The surface this binder covers on the bacterial phosphocarrier protein HPr is mostly helical. One helix presents glutamates and a glutamine among alanines and leucines, bordered by a second helix, a strand and nearby loops. The binder is a nanobody, which meets this surface with its three variable loops (CDR1, CDR2 and CDR3) and part of its framework.

Target sequence: MSEISQTVKITYESGLHARASTEFVRLAQRFEAEIKVSRSDGIGVDGKSIIAVMTLGAQLGDEIVIETVGSDAAEALEALIQLVRLDFHGV

Starting nanobody: EVQLVESGGGVVQPGGSLRLSCAASGFTISKYVLYWYRQAAGIERELIASIISKDITLYVDSVKGRFTISRDNSENTMYLQMNSLRAEDTGLYYCTAKKLTRSTTLTLEGAYWGQGTLVTVSS

Predicted structure:
């Protein structure tokens, strides 16, 4: 299976904190793909783990890389990128 | 020839409703991610809703709970139901479609765009 990835900038004022991380993980869990999230300078974490995503500590203006592998990897990546661009529904 | 044609725009009072349509020809929308964007005067085009799969829809906070994106694959048409319209919803509404690929770029590069339909919310 091929891996796909995309970098996206956090534009949400609160960054990837508790509620935003919860929204991210809830969406990620709807896909079969394996999902890894990293900061541009760091090791990827499990994108389906709230604790892991929260510990990234990504803030407004930071970039994260989302990587997906699996049968629905393209749908997962697109959905998660759009969630970030929509500021996690403004939670 | 590939085309997306928006329709259903018009003038409506605050609190009113409109249903926008985006009819596609030259390709099958079931294989695409579908988006609605809007553009108010003097502001950059903003993404307001997307549909990635049958049950995965995303909305910008300002329209969540008021707008509903949907598609009808048998009519090759996407819809945007807009309820509880406000003056700030005034703008030109565009639909767009982008094919999901395994080649990593999920940007609007290579996306198809409509010409737009105007929604004016005024008393």
């Amino acid at each position: 299976m091929s891996e796909i990835s995309q970098t996206v900038k956090i534009t949400y004022e609160s960054g990837l904190h508790a509620r935003a991380s919860t929204e991210f993980v809830r969406l990620a869990q709807r896909f079969e793909a394996e999902i890894k999230v990293s900061r541009s300078d760091g090791i990827g974490v499990d994108g389906k783990s709230i604790i892991a995503v929260m510990t990234l500590g990504a803030q407004l203006g930071d970039e994260i890389v989302i990587e997906t592998v699996g049968s629905d990897a393209a749908e997962a990546l697109e959905a998660l990128i759009q969630l970030v661009r929509l500021d996690f529904h403004g939670v | 020839e590939v085309q997306l044609v928006e329709s259903g725009g018009g003038v409506v009072q605050p609190g009113g409703s409109l249903r926008l349509s985006c009819a596609a020809s030259g390709f099958t929308i079931s294989k695409y991610v579908l988006y609605w964007y809007r553009q108010a005067a003097g502001i950059e085009r903003e993404l307001i809703a997307s549909i990635i799969s049958k049950d995965i829809t995303l909305y910008v906070d300002s329209v969540k709970g008021r707008f509903t994106i949907s598609r009808d694959n048998s009519e090759n048409t996407m819809y945007l139901q807009m309820n509880s319209l406000r003056a700030e919803d005034t703008g030109l509404y565009y639909c767009t479609a982008k094919k999901l690929t395994r080649s990593t770029t999920l940007t609007l590069e290579g996306a198809y765009w409509g010409q737009g339909t105007l929604v004016t919310v005024s008393s």

Residues are numbered sequentially along each chain, without an antibody numbering scheme, and all mutations are in the binder. Every structure here is computed, and every outcome comes from comparing modelled interfaces rather than from measurement.

Design 1. Binder Ile52 in CDR2 rests against target Glu75, Glu78 and Ala79. What does Ile52Trp do?

Prediction: The nanobody is predicted to bind better, and this becomes the working design. Tryptophan keeps those contacts and reaches target Gln82, while binder Ser53 gains hydrogen bonds to target Glu75. These gains may outweigh two losses: binder Tyr35 no longer bonds to target Glu78, and binder Leu58 leaves target Ala79.

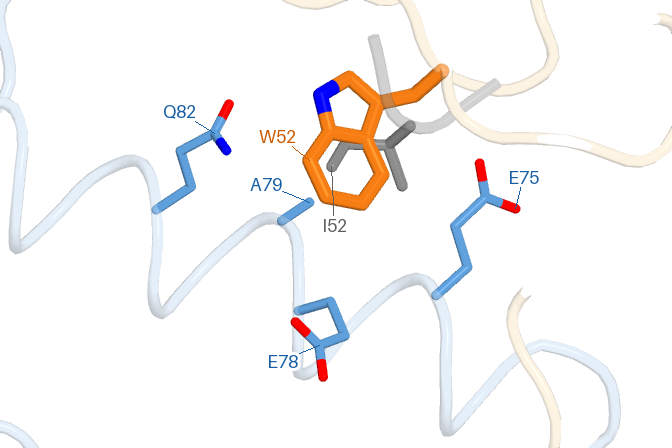
Ile52Trp, with the old side chain in gray, the new one in orange, and target Glu75, Glu78, Ala79 and Gln82 in blue. In every panel, a dashed line is a polar contact in that particular model; the text follows the consensus of the predictions, so the two can differ.

Design 2. Binder Trp52 now spans target Glu75, Glu78, Ala79 and Gln82. How does Trp52Leu compare?

Prediction: Predicted affinity decreases, so Trp52 stays. Leucine touches only target Glu75 and Ala79. Although the earlier contacts of binder Tyr35 and Leu58 return, leucine's shape seems to cover this stretch of helix less well.

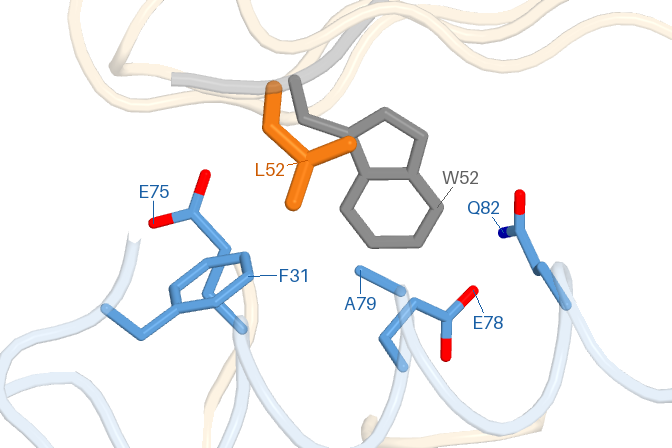
Trp52Leu beside target Glu75, Glu78, Ala79 and Gln82.

Design 3. Binder Leu58 in CDR2 lies against target Gln82. What follows from Leu58His?

Prediction: The variant is predicted to bind far worse and is set aside. It cannot be placed reliably on the target, so its contacts are unknown. A polar ring may be a poor substitute for leucine's nonpolar packing.

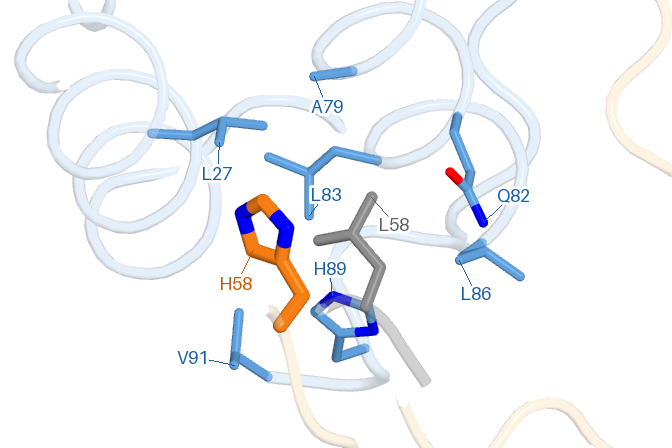
Leu58His near target Leu27, Ala79, Gln82 and Leu83.

Design 4. In CDR3, binder Arg102 forms a hydrogen bond with target Ser2. What is the effect of Arg102Lys?

Prediction: Predicted affinity is about the same, and Arg102 stays. Lysine finds no lasting partner, while binder Asp61 and Lys64 pick up target Gly90 and His89, respectively. The lost bond may be worth little, or these gains may offset it.

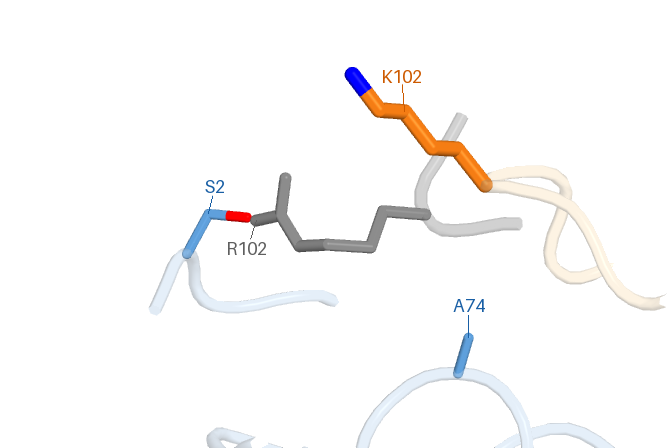
Arg102Lys with target Ser2 and Ala74.

Design 5. The backbone of binder Lys54 in CDR2 bonds to target Arg30, and binder Leu100 in CDR3 sits against target Glu75 and Glu78. What happens with Lys54Asn and Leu100Lys together?

Prediction: The pair is predicted to diminish binding greatly, and neither is kept. No dependable bound arrangement emerges. Lysine might seem suited to glutamates, but leucine may serve by covering their nonpolar stems. Either mutation could be responsible.

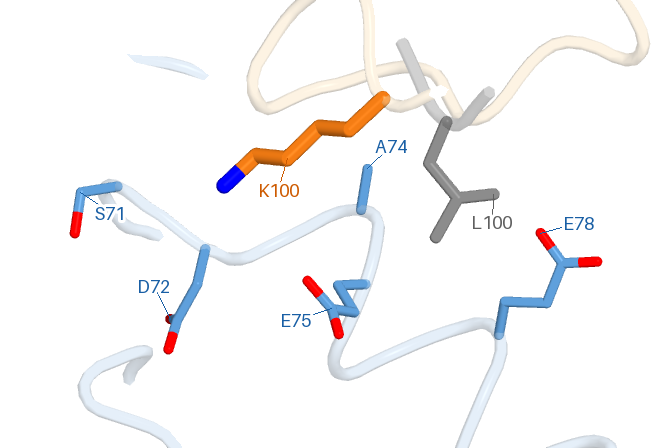
Leu100Lys near target Ala74, Glu75 and Glu78.

Design 6. Binder Ser50 in CDR2 makes a hydrogen bond to target Gln82. How does Ser50Arg fare?

Prediction: Predicted affinity decreases sharply, so serine remains. The position of the nanobody becomes uncertain. A long, charged arginine probably cannot fit where a small hydroxyl meets the helix.

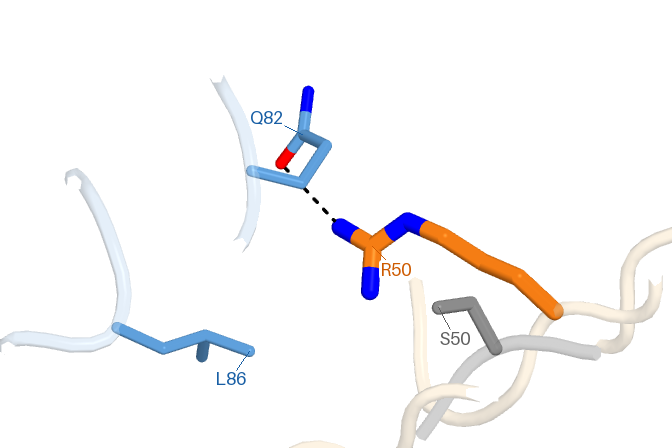
Ser50Arg beside target Gln82 and Leu86.

Design 7. Binder Leu58 touches target Gln82, and binder Arg102 bonds to target Ser2. What comes of combining Leu58Ile and Arg102His?

Prediction: This design is predicted to bind far worse and is dropped. Isoleucine contacts target Leu27 instead, histidine only grazes target Ser71, and binder Trp52 loses target Gln82. Branching closer to the backbone at position 58 may disturb packing along the helix, though the two mutations are not separated.

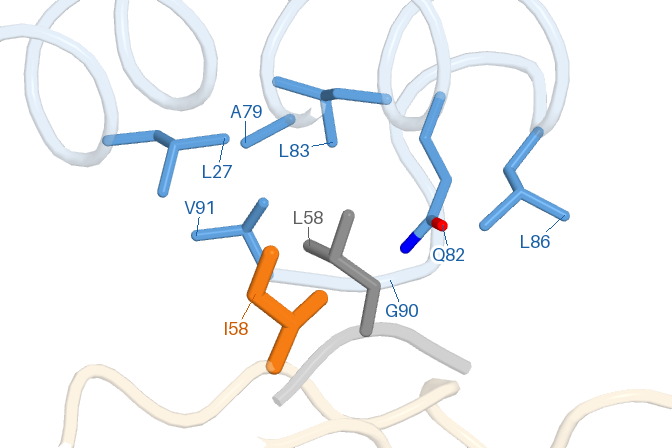
Leu58Ile among target Leu27, Ala79, Gln82 and Leu83.

Design 8. Binder Ser53 in CDR2 bonds to target Glu75 through both backbone and side chain, while binder Ala111 in CDR3 has no stable contact. What do Ser53Ala and Ala111Leu do?

Prediction: Together they are predicted to diminish binding, and the working design stands. Alanine keeps only the backbone bond, and the new leucine finds no steady partner. The missing hydroxyl is a plausible cause, but an effect of position 111 on loop shape cannot be excluded.

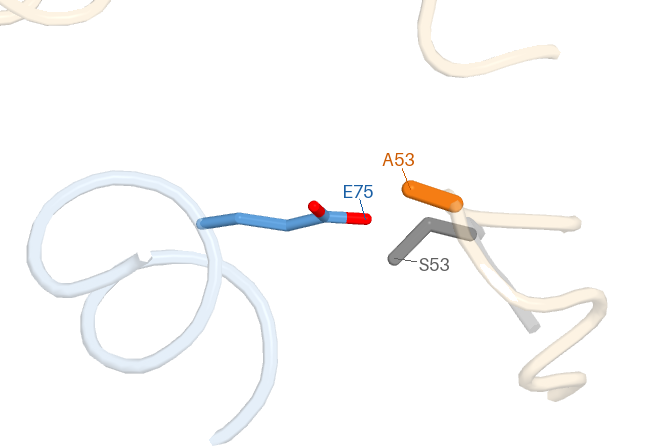
Ser53Ala next to target Glu75.

Design 9. Binder Ser50 bonds to target Gln82, and binder Trp52 covers the helix from target Glu75 to Gln82. How do Ser50Asn and Trp52Asn affect the complex?

Prediction: Modelled affinity decreases steeply, and both are discarded. There is no trustworthy pose to inspect. Replacing the large ring with a small amide probably removes useful packing, and the change at position 50 may add to the cost.

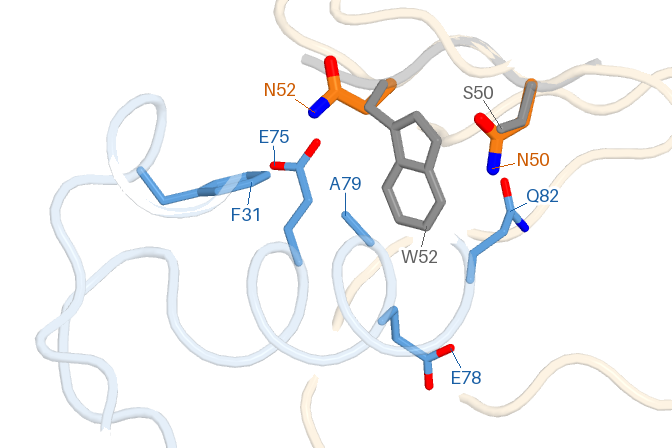
Trp52Asn and Ser50Asn laid onto the earlier design's pose, with target Glu75, Glu78, Ala79 and Gln82.

Design 10. Binder Thr101 in CDR3 just brushes target Ala74. What does Thr101His change?

Prediction: Binding is predicted to be essentially unchanged, and threonine is retained. Histidine makes the same glancing contact, and binder Lys64 gains a hydrogen bond to target His89. Position 101 seems too peripheral for this swap to matter.

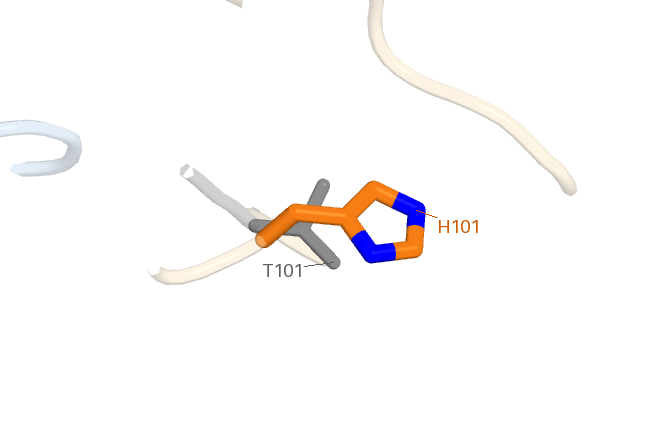
Thr101His, with no target residue close enough to be drawn.

Design 11. Binder Thr57 in CDR2 has no regular target partner, while binder Lys98 in CDR3 forms a salt bridge with target Glu78. What results from Thr57Gln with Lys98His?

Prediction: The nanobody is predicted to bind much worse, so neither is carried forward. Glutamine scarcely reaches target Val91, and the salt bridge disappears. Histidine is shorter than lysine and mostly uncharged, which makes it the likelier cause, although it is not tested alone.

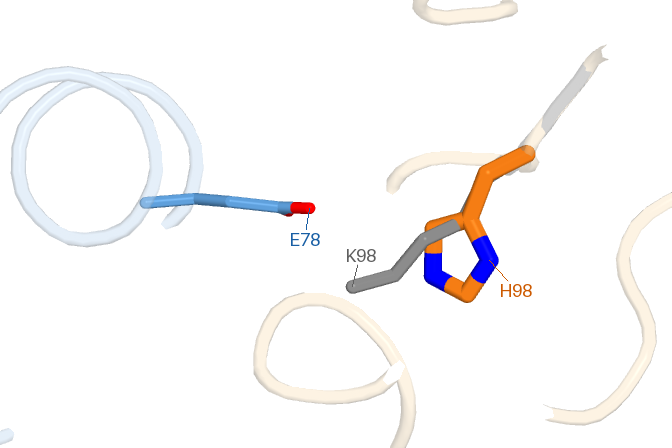
Lys98His beside target Glu78.

Design 12. In the working design, neither Thr104 nor Leu106 of the binder's CDR3 holds a steady contact with the target. What results from Thr104Asn with Leu106Gly?

Prediction: The pair is predicted to boost binding, and both join Trp52 in the working design. The glycine backbone forms a hydrogen bond to target Glu78, which the asparagine lightly touches. Binder Leu58, Asp61 and Lys64 gain contacts with target Leu27, Gly90 and His89, respectively. Glycine's flexibility may let the loop settle against the helix, but the credit belongs to the pair.

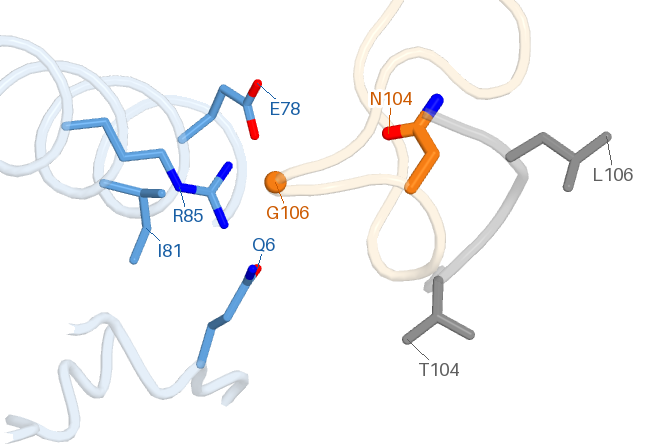
Leu106Gly and Thr104Asn, with the old binder laid onto the new pose, near target Gln6, Glu78, Ile81 and Arg85.

Design 13. Binder Arg102 now bonds to the backbone of target Ser2 and leans on target Ile4. How does Arg102Met compare?

Prediction: Expected affinity holds roughly level, and arginine stays. Methionine loses the hydrogen bond but preserves the packing on target Ile4, suggesting that neither the bond nor the charge is essential here.

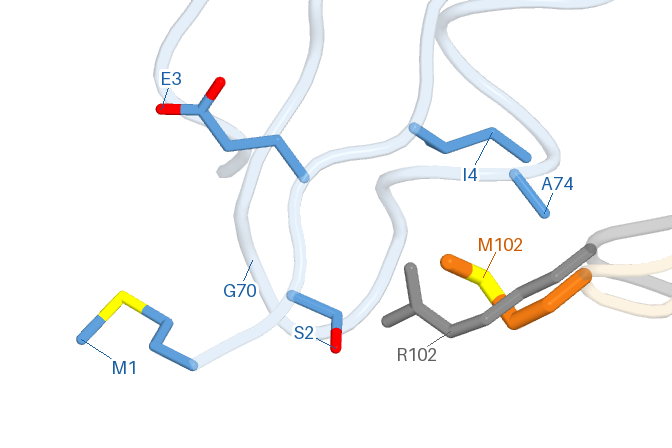
Arg102Met near target Ser2, Glu3 and Ile4.

Design 14. Binder Tyr35 in CDR1 skims target Glu78 and Gln82, while binder Leu58 nestles among target Leu27, Gln82 and Leu83. What happens with Tyr35Thr and Leu58Phe?

Prediction: A large decrease in affinity is predicted, and both are left behind. Threonine makes no lasting contact. Phenylalanine meets target Leu27, Ala79, Leu83 and His89, but binder framework residues Leu47, Val60 and Asp61 lose their packing on target Gln82, Leu86 and Gly90. The ring may wedge the framework away, though losing the tyrosine could also matter.

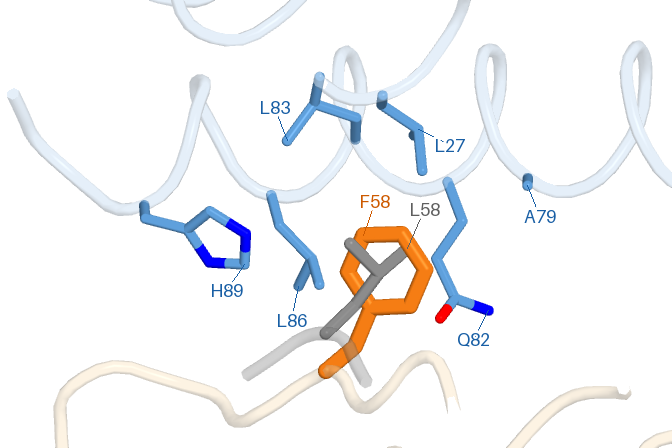
Leu58Phe among target Leu27, Ala79, Gln82, Leu83 and His89.

Design 15. With binder Leu58 still against target Leu27, Gln82 and Leu83, what does Leu58Tyr do by itself?

Prediction: It is predicted to diminish binding severely, so leucine stays. The modelled complex is too uncertain to supply contacts. Taken with the histidine, isoleucine and phenylalanine variants, this suggests a site that selects for leucine's shape as well as its nonpolar character.

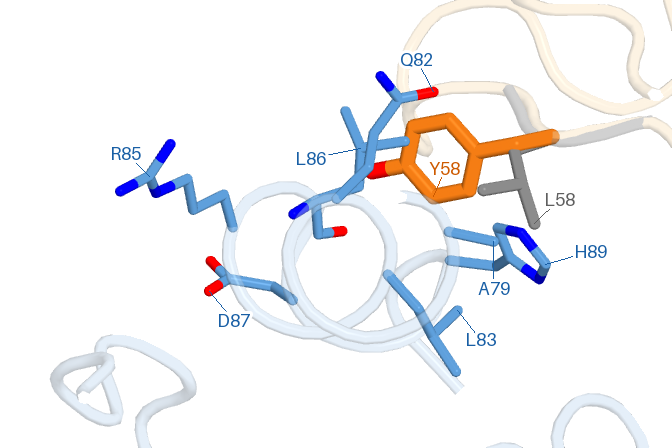
Leu58Tyr laid onto the earlier design's pose, near target Ala79, Gln82, Leu83 and Leu86.

Design 16. Binder Lys54 bonds through its backbone to target Arg30. What is the effect of Lys54Asp?

Prediction: This variant is predicted to bind far worse and is not kept. No reliable placement is found, and a backbone bond alone does not explain a side-chain preference. Both replacements tried here remove a positive charge, which may matter against a surface rich in acidic residues.

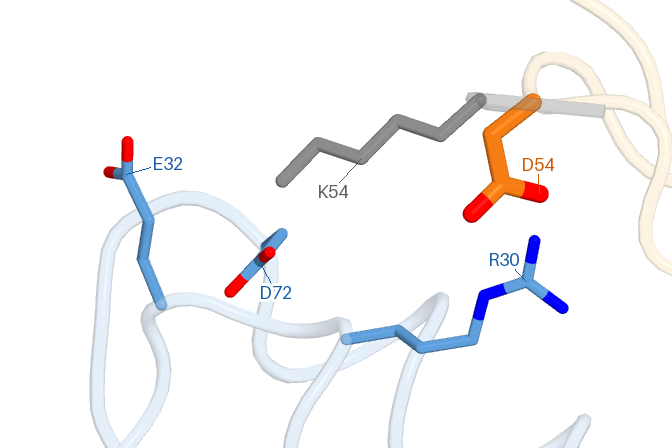
Lys54Asp with target Arg30, Glu32 and Asp72.

Design 17. Binder Trp52 still contacts target Glu75, Glu78, Ala79 and Gln82. How does Trp52Ile, which restores the starting residue, fare?

Prediction: Predicted affinity increases, and this becomes the working design. Isoleucine gives up only target Gln82, while binder Tyr35 regains its bond to target Glu78 and binder Leu58 returns to target Ala79. Binder Ser53 trades its hydrogen bonds to target Glu75 for packing, and binder Lys54 loses its bond to target Arg30. The preference seen in design 1 is thus reversed, perhaps because the altered CDR3 seats the nanobody in a way that suits the smaller residue.

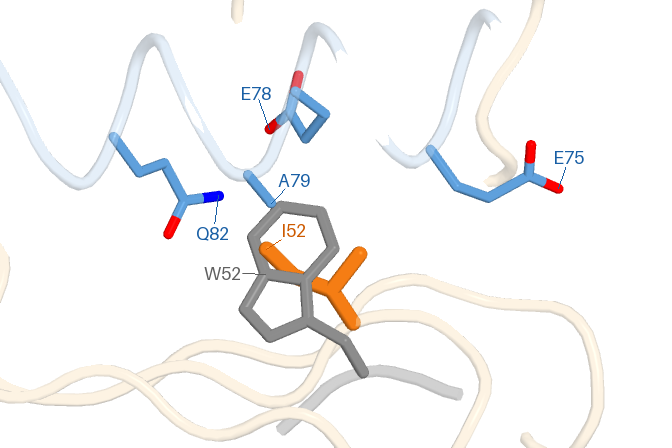
Trp52Ile beside target Glu75, Glu78, Ala79 and Gln82.

Design 17 is the best overall. It differs from the start only by Thr104Asn and Leu106Gly, yet is predicted to bind far better, with a confidently modelled interface.

Final nanobody: EVQLVESGGGVVQPGGSLRLSCAASGFTISKYVLYWYRQAAGIERELIASIISKDITLYVDSVKGRFTISRDNSENTMYLQMNSLRAEDTGLYYCTAKKLTRSNTGTLEGAYWGQGTLVTVSS

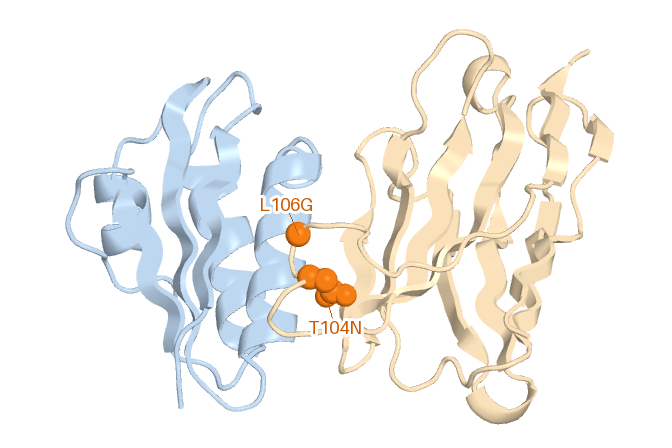
The whole final complex, with the target in pale blue, the binder in pale orange and the side chains that differ from the start as orange spheres.

The predictions favor a binder that surrounds target Glu78 with polar partners: a salt bridge from binder Lys98, a hydrogen bond from Tyr35 and a backbone bond from Gly106, which also bonds to target Arg85. That glycine is favored in combination with binder Asn104. Nearby, a small hydroxyl at binder position 50 suits target Gln82.

Around these bonds, the predictions favor closely fitting aliphatic side chains. Binder Ile52, Leu58 and Leu100 cover the helix from target Ala74 to Gln82, and binder Ile56 lies on target Arg30 and Phe31. The framework extends the interface, with binder Leu47 and Val60 on target Leu86, and binder Asp61 and Lys64 on target His89. Binder positions 101 and 102 tolerate the single substitutions tried.

The predictions argue against rings at binder position 58, arginine at 50, aspartate at 54 and leucine at 52. Evidence from paired mutations also cautions against isoleucine at 58 and against giving up Tyr35, Ser53, Lys98 or Leu100. At position 52, the favored side chain depends on the rest of the binder: tryptophan with the starting CDR3, and isoleucine once Asn104 and Gly106 are present.